# Shaping a minibinder against a zinc ribbon domain-containing protein

The target was a zinc ribbon domain-containing protein from Planctomycetota, possibly one domain of a longer chain.

Target sequence: MGKRKRTVGLIAFLKGSTDPAAGMPGCANFDHHYGGCLLADTCKVQEDQRCGYFERAVLPTAEEIGFTDVVYSAYETQVGIAGNGLLKRGQIRRCPDCGDEVGPRQRFCPKCSRRRRQQSYRRARQKHRLVRNS

The binder began as an 81-residue minibinder.

Starting sequence: SSKRVRRMMREVESMIREVLSSAKSKPIAIWAISLSYQLDYLAKSLKKSDSIVEKSLSHRKNRLSMLFESVEEEKREAARQ

The predicted pose of the binder on its target:
Amino acid sequence: MGKRKRTVGLIAFLKGSTDPAAGMPGCANFDHHYGGCLLADTCKVQEDQRCGYFERAVLPTAEEIGFTDVVYSAYETQVGIAGNGLLKRGQIRRCPDCGDEVGPRQRFCPKCSRRRRQQSYRRARQKHRLVRNS
Amino acid sequence: SSKRVRRMMREVESMIREVLSSAKSKPIAIWAISLSYQLDYLAKSLKKSDSIVEKSLSHRKNRLSMLFESVEEEKREAARQ
């Protein structure tokens, strides 16, 4: 039985897993009981439409789990913006830490993104220790 | 109301921070980080009806409760070693 899990489908990424050990949170607004979106009744992504929340808040999770290219490409194709989508809008965003160009939905380059994730762990722990009730 | 939504957001944020500070494994930490990003954007999108936003926050609290159960299991695994 070879390994078949080189990729994740867009809809599987959107829904995530209800098992925390799977490390796939999905969209927090996805309704696991009735399907669709808790904020809008239907999920625009399931309807092959753009969703601002998904683009800004959910897609970055693909970077955390190592499926950036697969998930972004699938989404852009599904909603009809492949090639001129989130990474090629002519909007030149630069990494605040090092100044390298980043994609339209990225805030930091891969190197700085990894570093900031490590800093986020440290800040969360320090805040808990240093700022107990403020 | 707006006050109830803000209180629920603070509760969810607190739960996320607790999971992140207690998590021992990457899968659970990824959940907490992702939920943190998703809470930040929900806060910026509070133009939606308060009742709709409350529904999403309540759902997140349920998912976070399952994360807490997973964190407790991680603690038992660590204590056995």

The site on the target comprised a largely looped stretch from S17 to H32, the loop residues L38 and L39, and a helical surface from Y53 to I65. The binder faced it with helices 2 and 3. No binder was made or tested; all structures and outcomes were computed. Each round applied one or more swaps to the parent, the best design up to that point.

## Round 1

Under a swap of I to K at position 28, predicted affinity fell sharply. The isoleucine, on helix 2, had rested against target P20. Lysine reached target P20 and A21, but binder W31 lost target M24 and binder S70 lost target P20. A charge probably suited this nonpolar patch poorly.

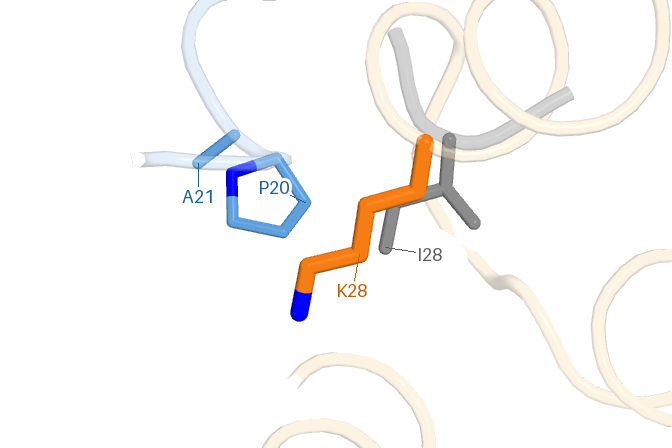
I to K at position 28 beside target P20 and A21, with the old side chain gray, the new one orange and target residues blue. Here and below, any dashes link polar atoms that lie close in one sampled model; the discussion ignores those that don't recur across predictions.

## Round 2

In the variant with E to D at position 18, I to Y at 30 and S to N at 56, the modelled interaction was greatly weakened. No reliable binding arrangement emerged. In the parent, I30 lay against target E64 and I65, S56 hydrogen-bonded to target N29, and E18 made no lasting contact. No single swap could be blamed.

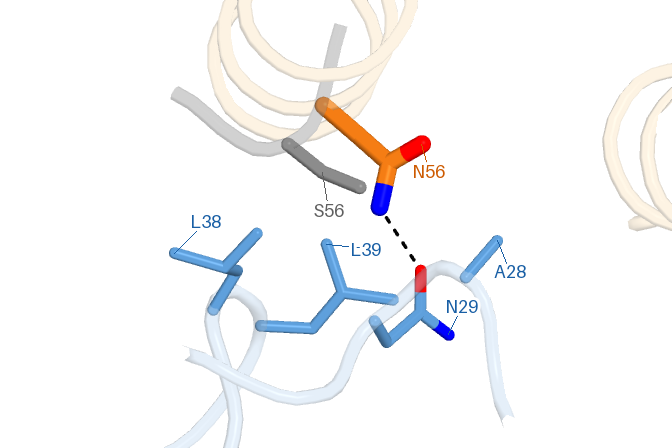
S to N at position 56, with target A28, N29, L38 and L39.

## Round 3

Bearing R to M at position 63, the binder was predicted to bind more strongly. This helix 3 residue traded a hydrogen bond to the backbone of target P25 for contact with target A28. A flexible, uncharged side chain may have been easier to bury there. The variant became the parent.

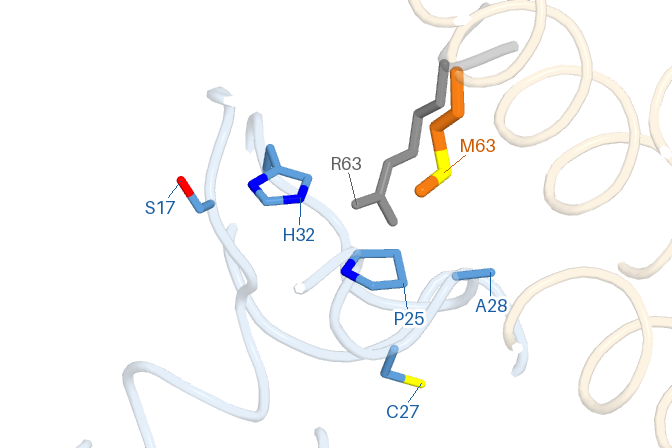
R to M at position 63, with target P25, C27 and A28.

## Round 4

With Y to E at position 37, L to F at 42 and V to R at 53, expected affinity decreased. Binder Y37 had touched target P60, whereas glutamate only grazed target A57. Phenylalanine kept the leucine's contact with target L39, and arginine lost the valine's faint one. Reduced nonpolar contact may have contributed.

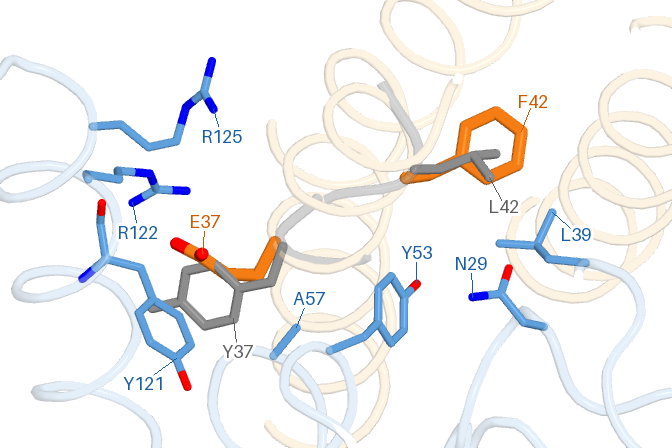
Y to E at position 37 and L to F at 42 near target L39, Y53 and A57, with the old binder overlaid on the new pose.

## Round 5

When L to W at position 42 was introduced into the parent, predicted binding declined steeply. Tryptophan kept target L39 and added target Y53, but the backbone of binder Q38 lost its hydrogen bond to that tyrosine. The large ring probably crowded this part of helix 2.

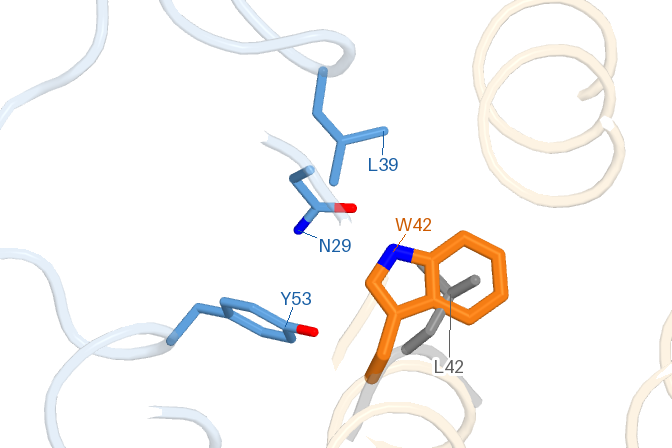
L to W at position 42 near target L39 and Y53, with the old binder overlaid on the new pose.

## Round 6

Under P to L at position 27, computed affinity went down. Both residues touched target A21, and new hydrogen bonds even appeared elsewhere, so the contacts did not explain the loss. Proline's rigid ring may have helped to set the start of helix 2.

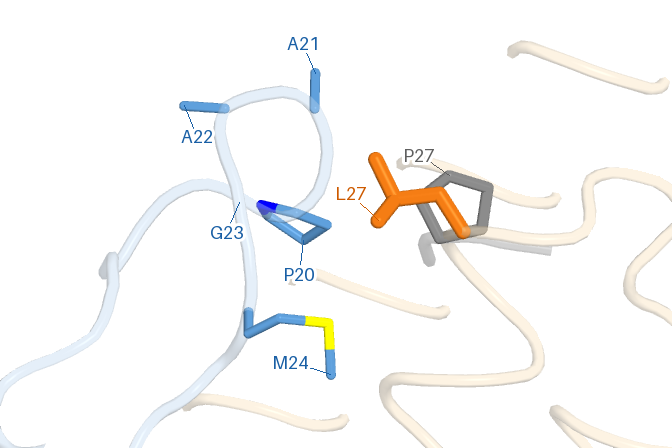
P to L at position 27, with target P20 through M24.

## Round 7

In the variant with P to Y at position 27, the predicted interaction was weakened. Tyrosine extended the contact from target A21 to A22 and G23. Covering more surface did not help, again suggesting that proline's backbone geometry mattered.

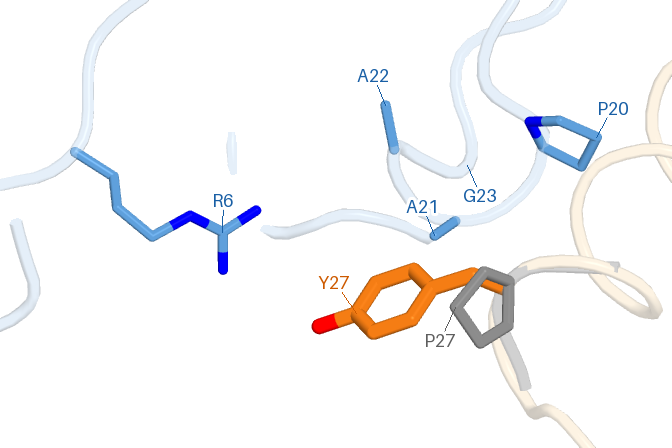
P to Y at position 27, with target A21, A22 and G23.

## Round 8

Bearing I to L at position 30, H to L at 59 and R to L at 60, the binder had about the same predicted strength. Binder L30 kept target E64 and I65. Position 59 retained target L38 and exchanged target A28 for N29 and L39, while position 60 gave up hydrogen bonds to target N29 and Y53. New nonpolar contacts may have offset those losses. The parent was retained.

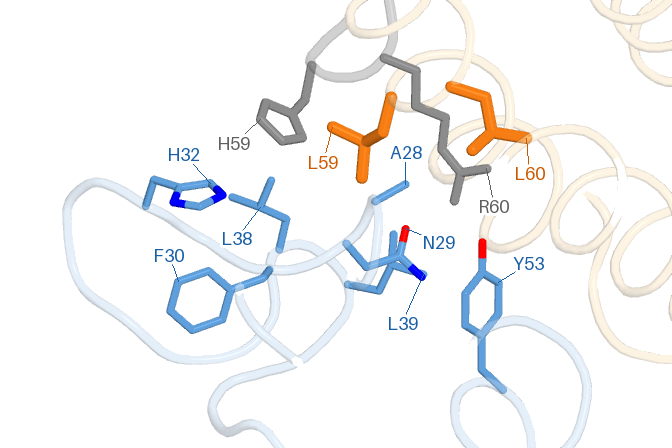
H to L at position 59 and R to L at 60, with target A28, N29, L38, L39 and Y53.

## Round 9

With Q to L at position 38, expected affinity dropped drastically, and the binder could not be placed with confidence. The glutamine, on helix 2, had hydrogen-bonded to the backbone of target G26 and A28 and to target Y53, while nestling against target A57 and V58. Leucine has no amide, so it would probably leave buried polar groups without partners.

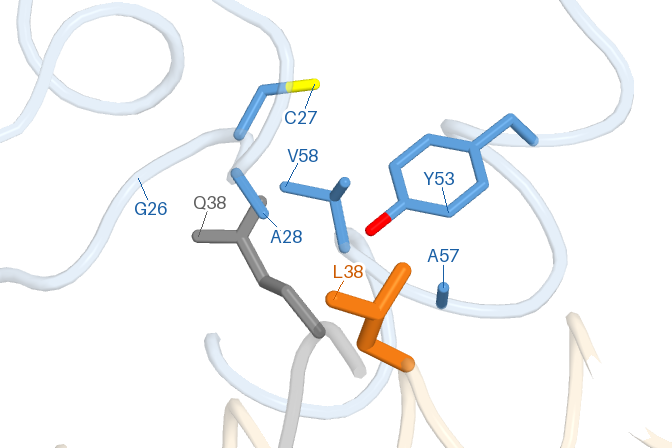
Q to L at position 38, with target G26, A28, Y53, A57 and V58.

## Round 10

When P to V at position 27 and I to W at 52 entered the parent, modelled binding declined. Valine still touched target A21, and tryptophan added target A40 to the existing contact with target L39. The result fitted the earlier proline replacements, although tryptophan may have shared responsibility.

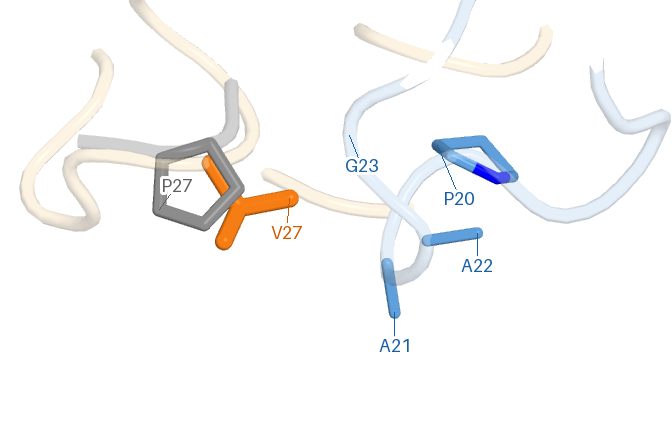
P to V at position 27, with target P20 through G23.

## Round 11

Under Q to V at position 38, predicted affinity fell sharply. No dependable complex was obtained. Valine is shorter than glutamine and, like leucine, offers no side-chain hydrogen bonds to the target's G26 and A28 backbone.

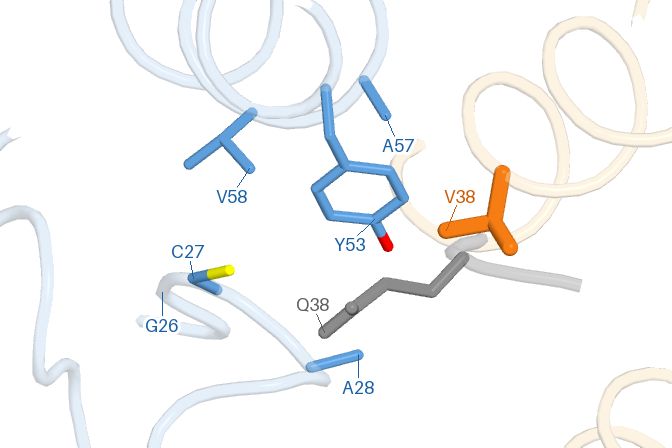
Q to V at position 38, with target G26, A28, Y53, A57 and V58.

## Round 12

In the variant with S to N at position 56 and L to I at 67, the computed interaction was severely weakened. The binder's placement became uncertain. Its S56 had hydrogen-bonded to target N29, and its L67 had touched target P20. Asparagine at 56 also featured in round 2, hinting at limited room, but it was never tried alone.

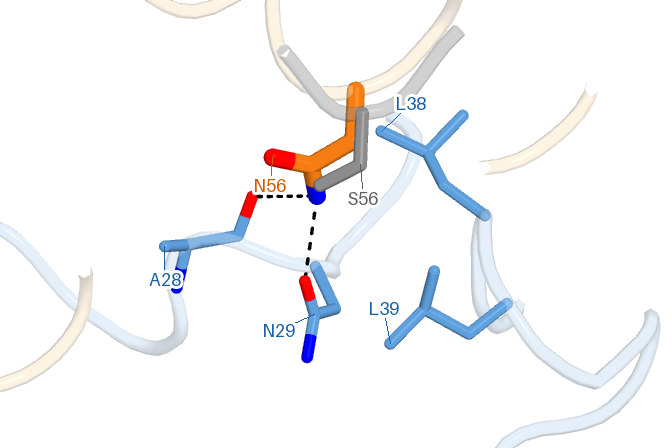
S to N at position 56, with target A28, N29, L38 and L39.

## Round 13

Bearing P to I at position 27, V to I at 53 and S to Y at 56, the binder was predicted to bind far less strongly. No trustworthy pose was found. Tyrosine may have been too bulky for serine's place beside target N29, though losing the proline beside target A21 could also have contributed.

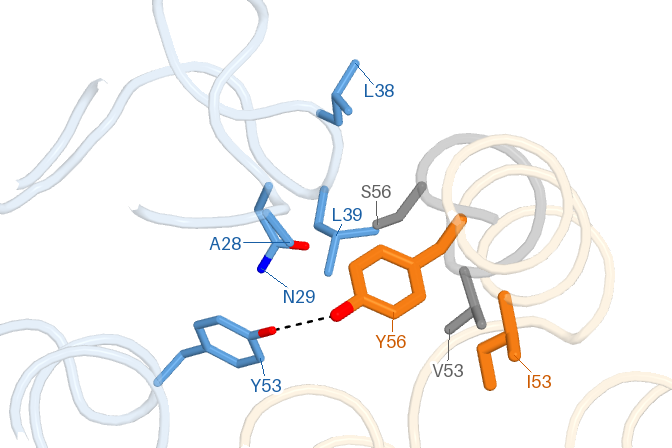
S to Y at position 56 and V to I at 53, with target N29, L38, L39 and Y53.

## Round 14

With Q to I at position 38, Y to H at 41 and S to F at 56, expected affinity decreased greatly. The complex was again poorly defined. Two swaps removed hydrogen-bonding side chains, and the third shrank the ring that had covered target Y53, R56 and A57. Losing the glutamine alone might have sufficed.

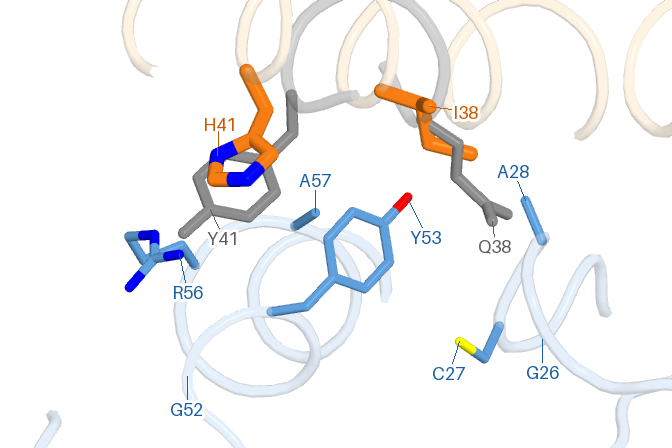
Q to I at position 38 and Y to H at 41, with target G26, A28, Y53, R56 and A57.

## Round 15

When I to E at position 30 and Q to P at 38 were introduced, predicted binding declined steeply. No convincing arrangement remained. Proline removed the amide and probably distorted helix 2, while glutamate would have put a negative charge near target E64.

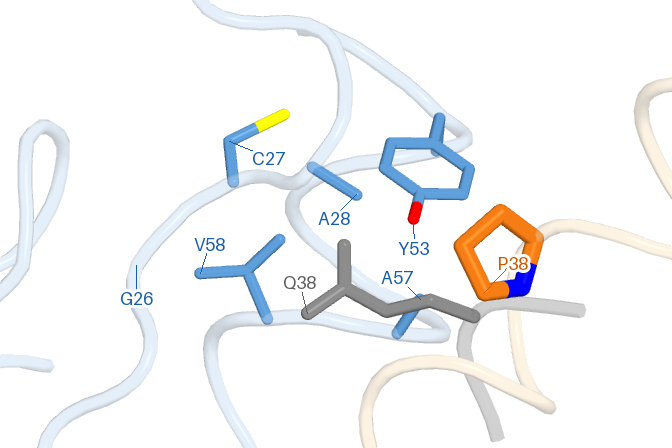
Q to P at position 38, with target G26, A28, Y53, A57 and V58.

## Round 16

Under I to T at position 52, H to Q at 59 and S to A at 70, computed affinity went up. On helix 3, T52 kept target L39 and A70 kept target P20. Histidine had lain against target A28 and L38; glutamine retained L38 and hydrogen-bonded to the backbone of target A28 and F30. Its flexible amide plausibly suited this loop, although the swaps were not separated. All three were carried forward.

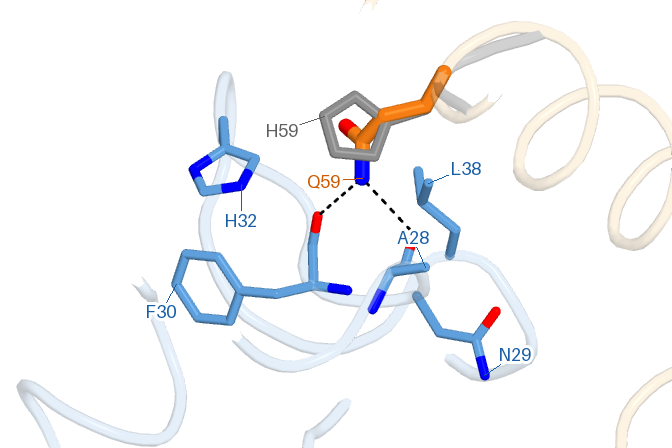
H to Q at position 59 near target A28, F30 and L38, with the old binder overlaid on the new pose.

## Round 17

In the variant with W to Y at position 31, the predicted interaction was roughly preserved. The smaller ring kept target G23, M24 and P25 but lost P20, and the binder shifted. New contacts between binder Q59 and target H32 may have balanced losses such as the hydrogen bond from binder S34 to target T61. The parent kept its tryptophan.

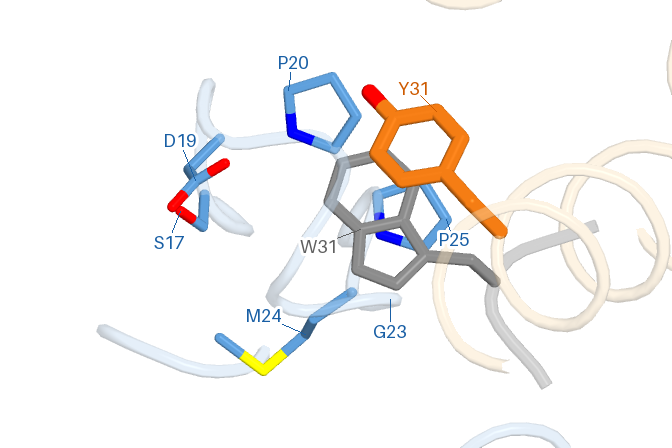
W to Y at position 31, with target P20, G23, M24 and P25.

## Round 18

Bearing L to F at position 20 and Y to R at 37, the binder was predicted to bind more strongly. Position 20, on helix 1, made no persistent target contact before or after. In this parent, Y37 only brushed target A57, whereas arginine lay along target A57 and P60 and hydrogen-bonded to target T61. Its long stem and polar tip offered the likelier explanation, though an indirect effect of phenylalanine remained possible. Both swaps were kept.

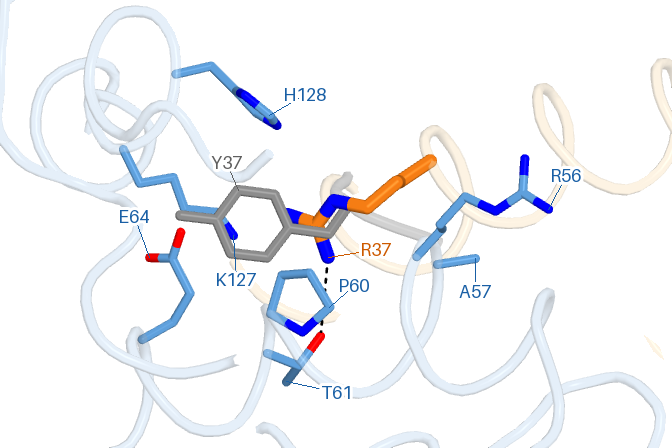
Y to R at position 37, with target A57, P60, T61 and E64.

## What the target wants from a binder

The best design came from round 18 and combined the swaps of rounds 3, 16 and 18. Its interface was modelled with confidence, and its predicted binding far exceeded that of the starting design.

Final sequence: SSKRVRRMMREVESMIREVFSSAKSKPIAIWAISLSRQLDYLAKSLKKSDSTVEKSLSQRKNMLSMLFEAVEEEKREAARQ

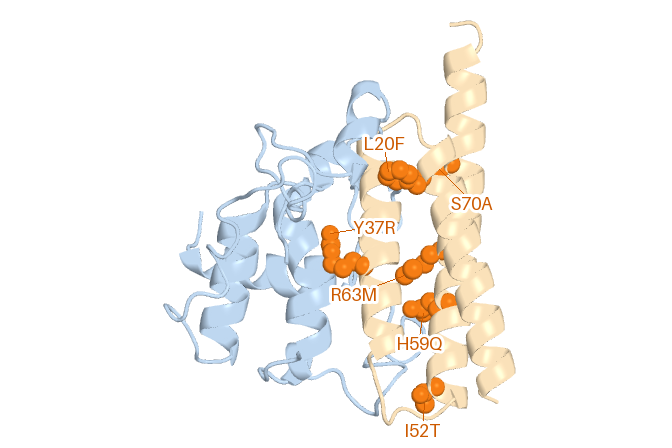
The final complex, with the target pale blue, the binder pale orange and side chains that differ from the start as orange spheres.

Above all, the predictions favored glutamine at binder position 38, bridging the target's G26–A28 backbone and Y53. Around it, they favored proline at 27, isoleucine at 28, an aliphatic residue at 30, an aromatic ring at 31, leucine at 42 and methionine at 63. Serine at 56, arginine at 37 and glutamine at 59 supplied further hydrogen bonds in the best design, though the evidence for each came from combined swaps.

The predictions argued against nonpolar replacements at 38, lysine at 28, large rings at 42, replacing proline at 27 and, less certainly, anything larger than serine at 56. Added bulk often fared poorly even when it reached more of the target.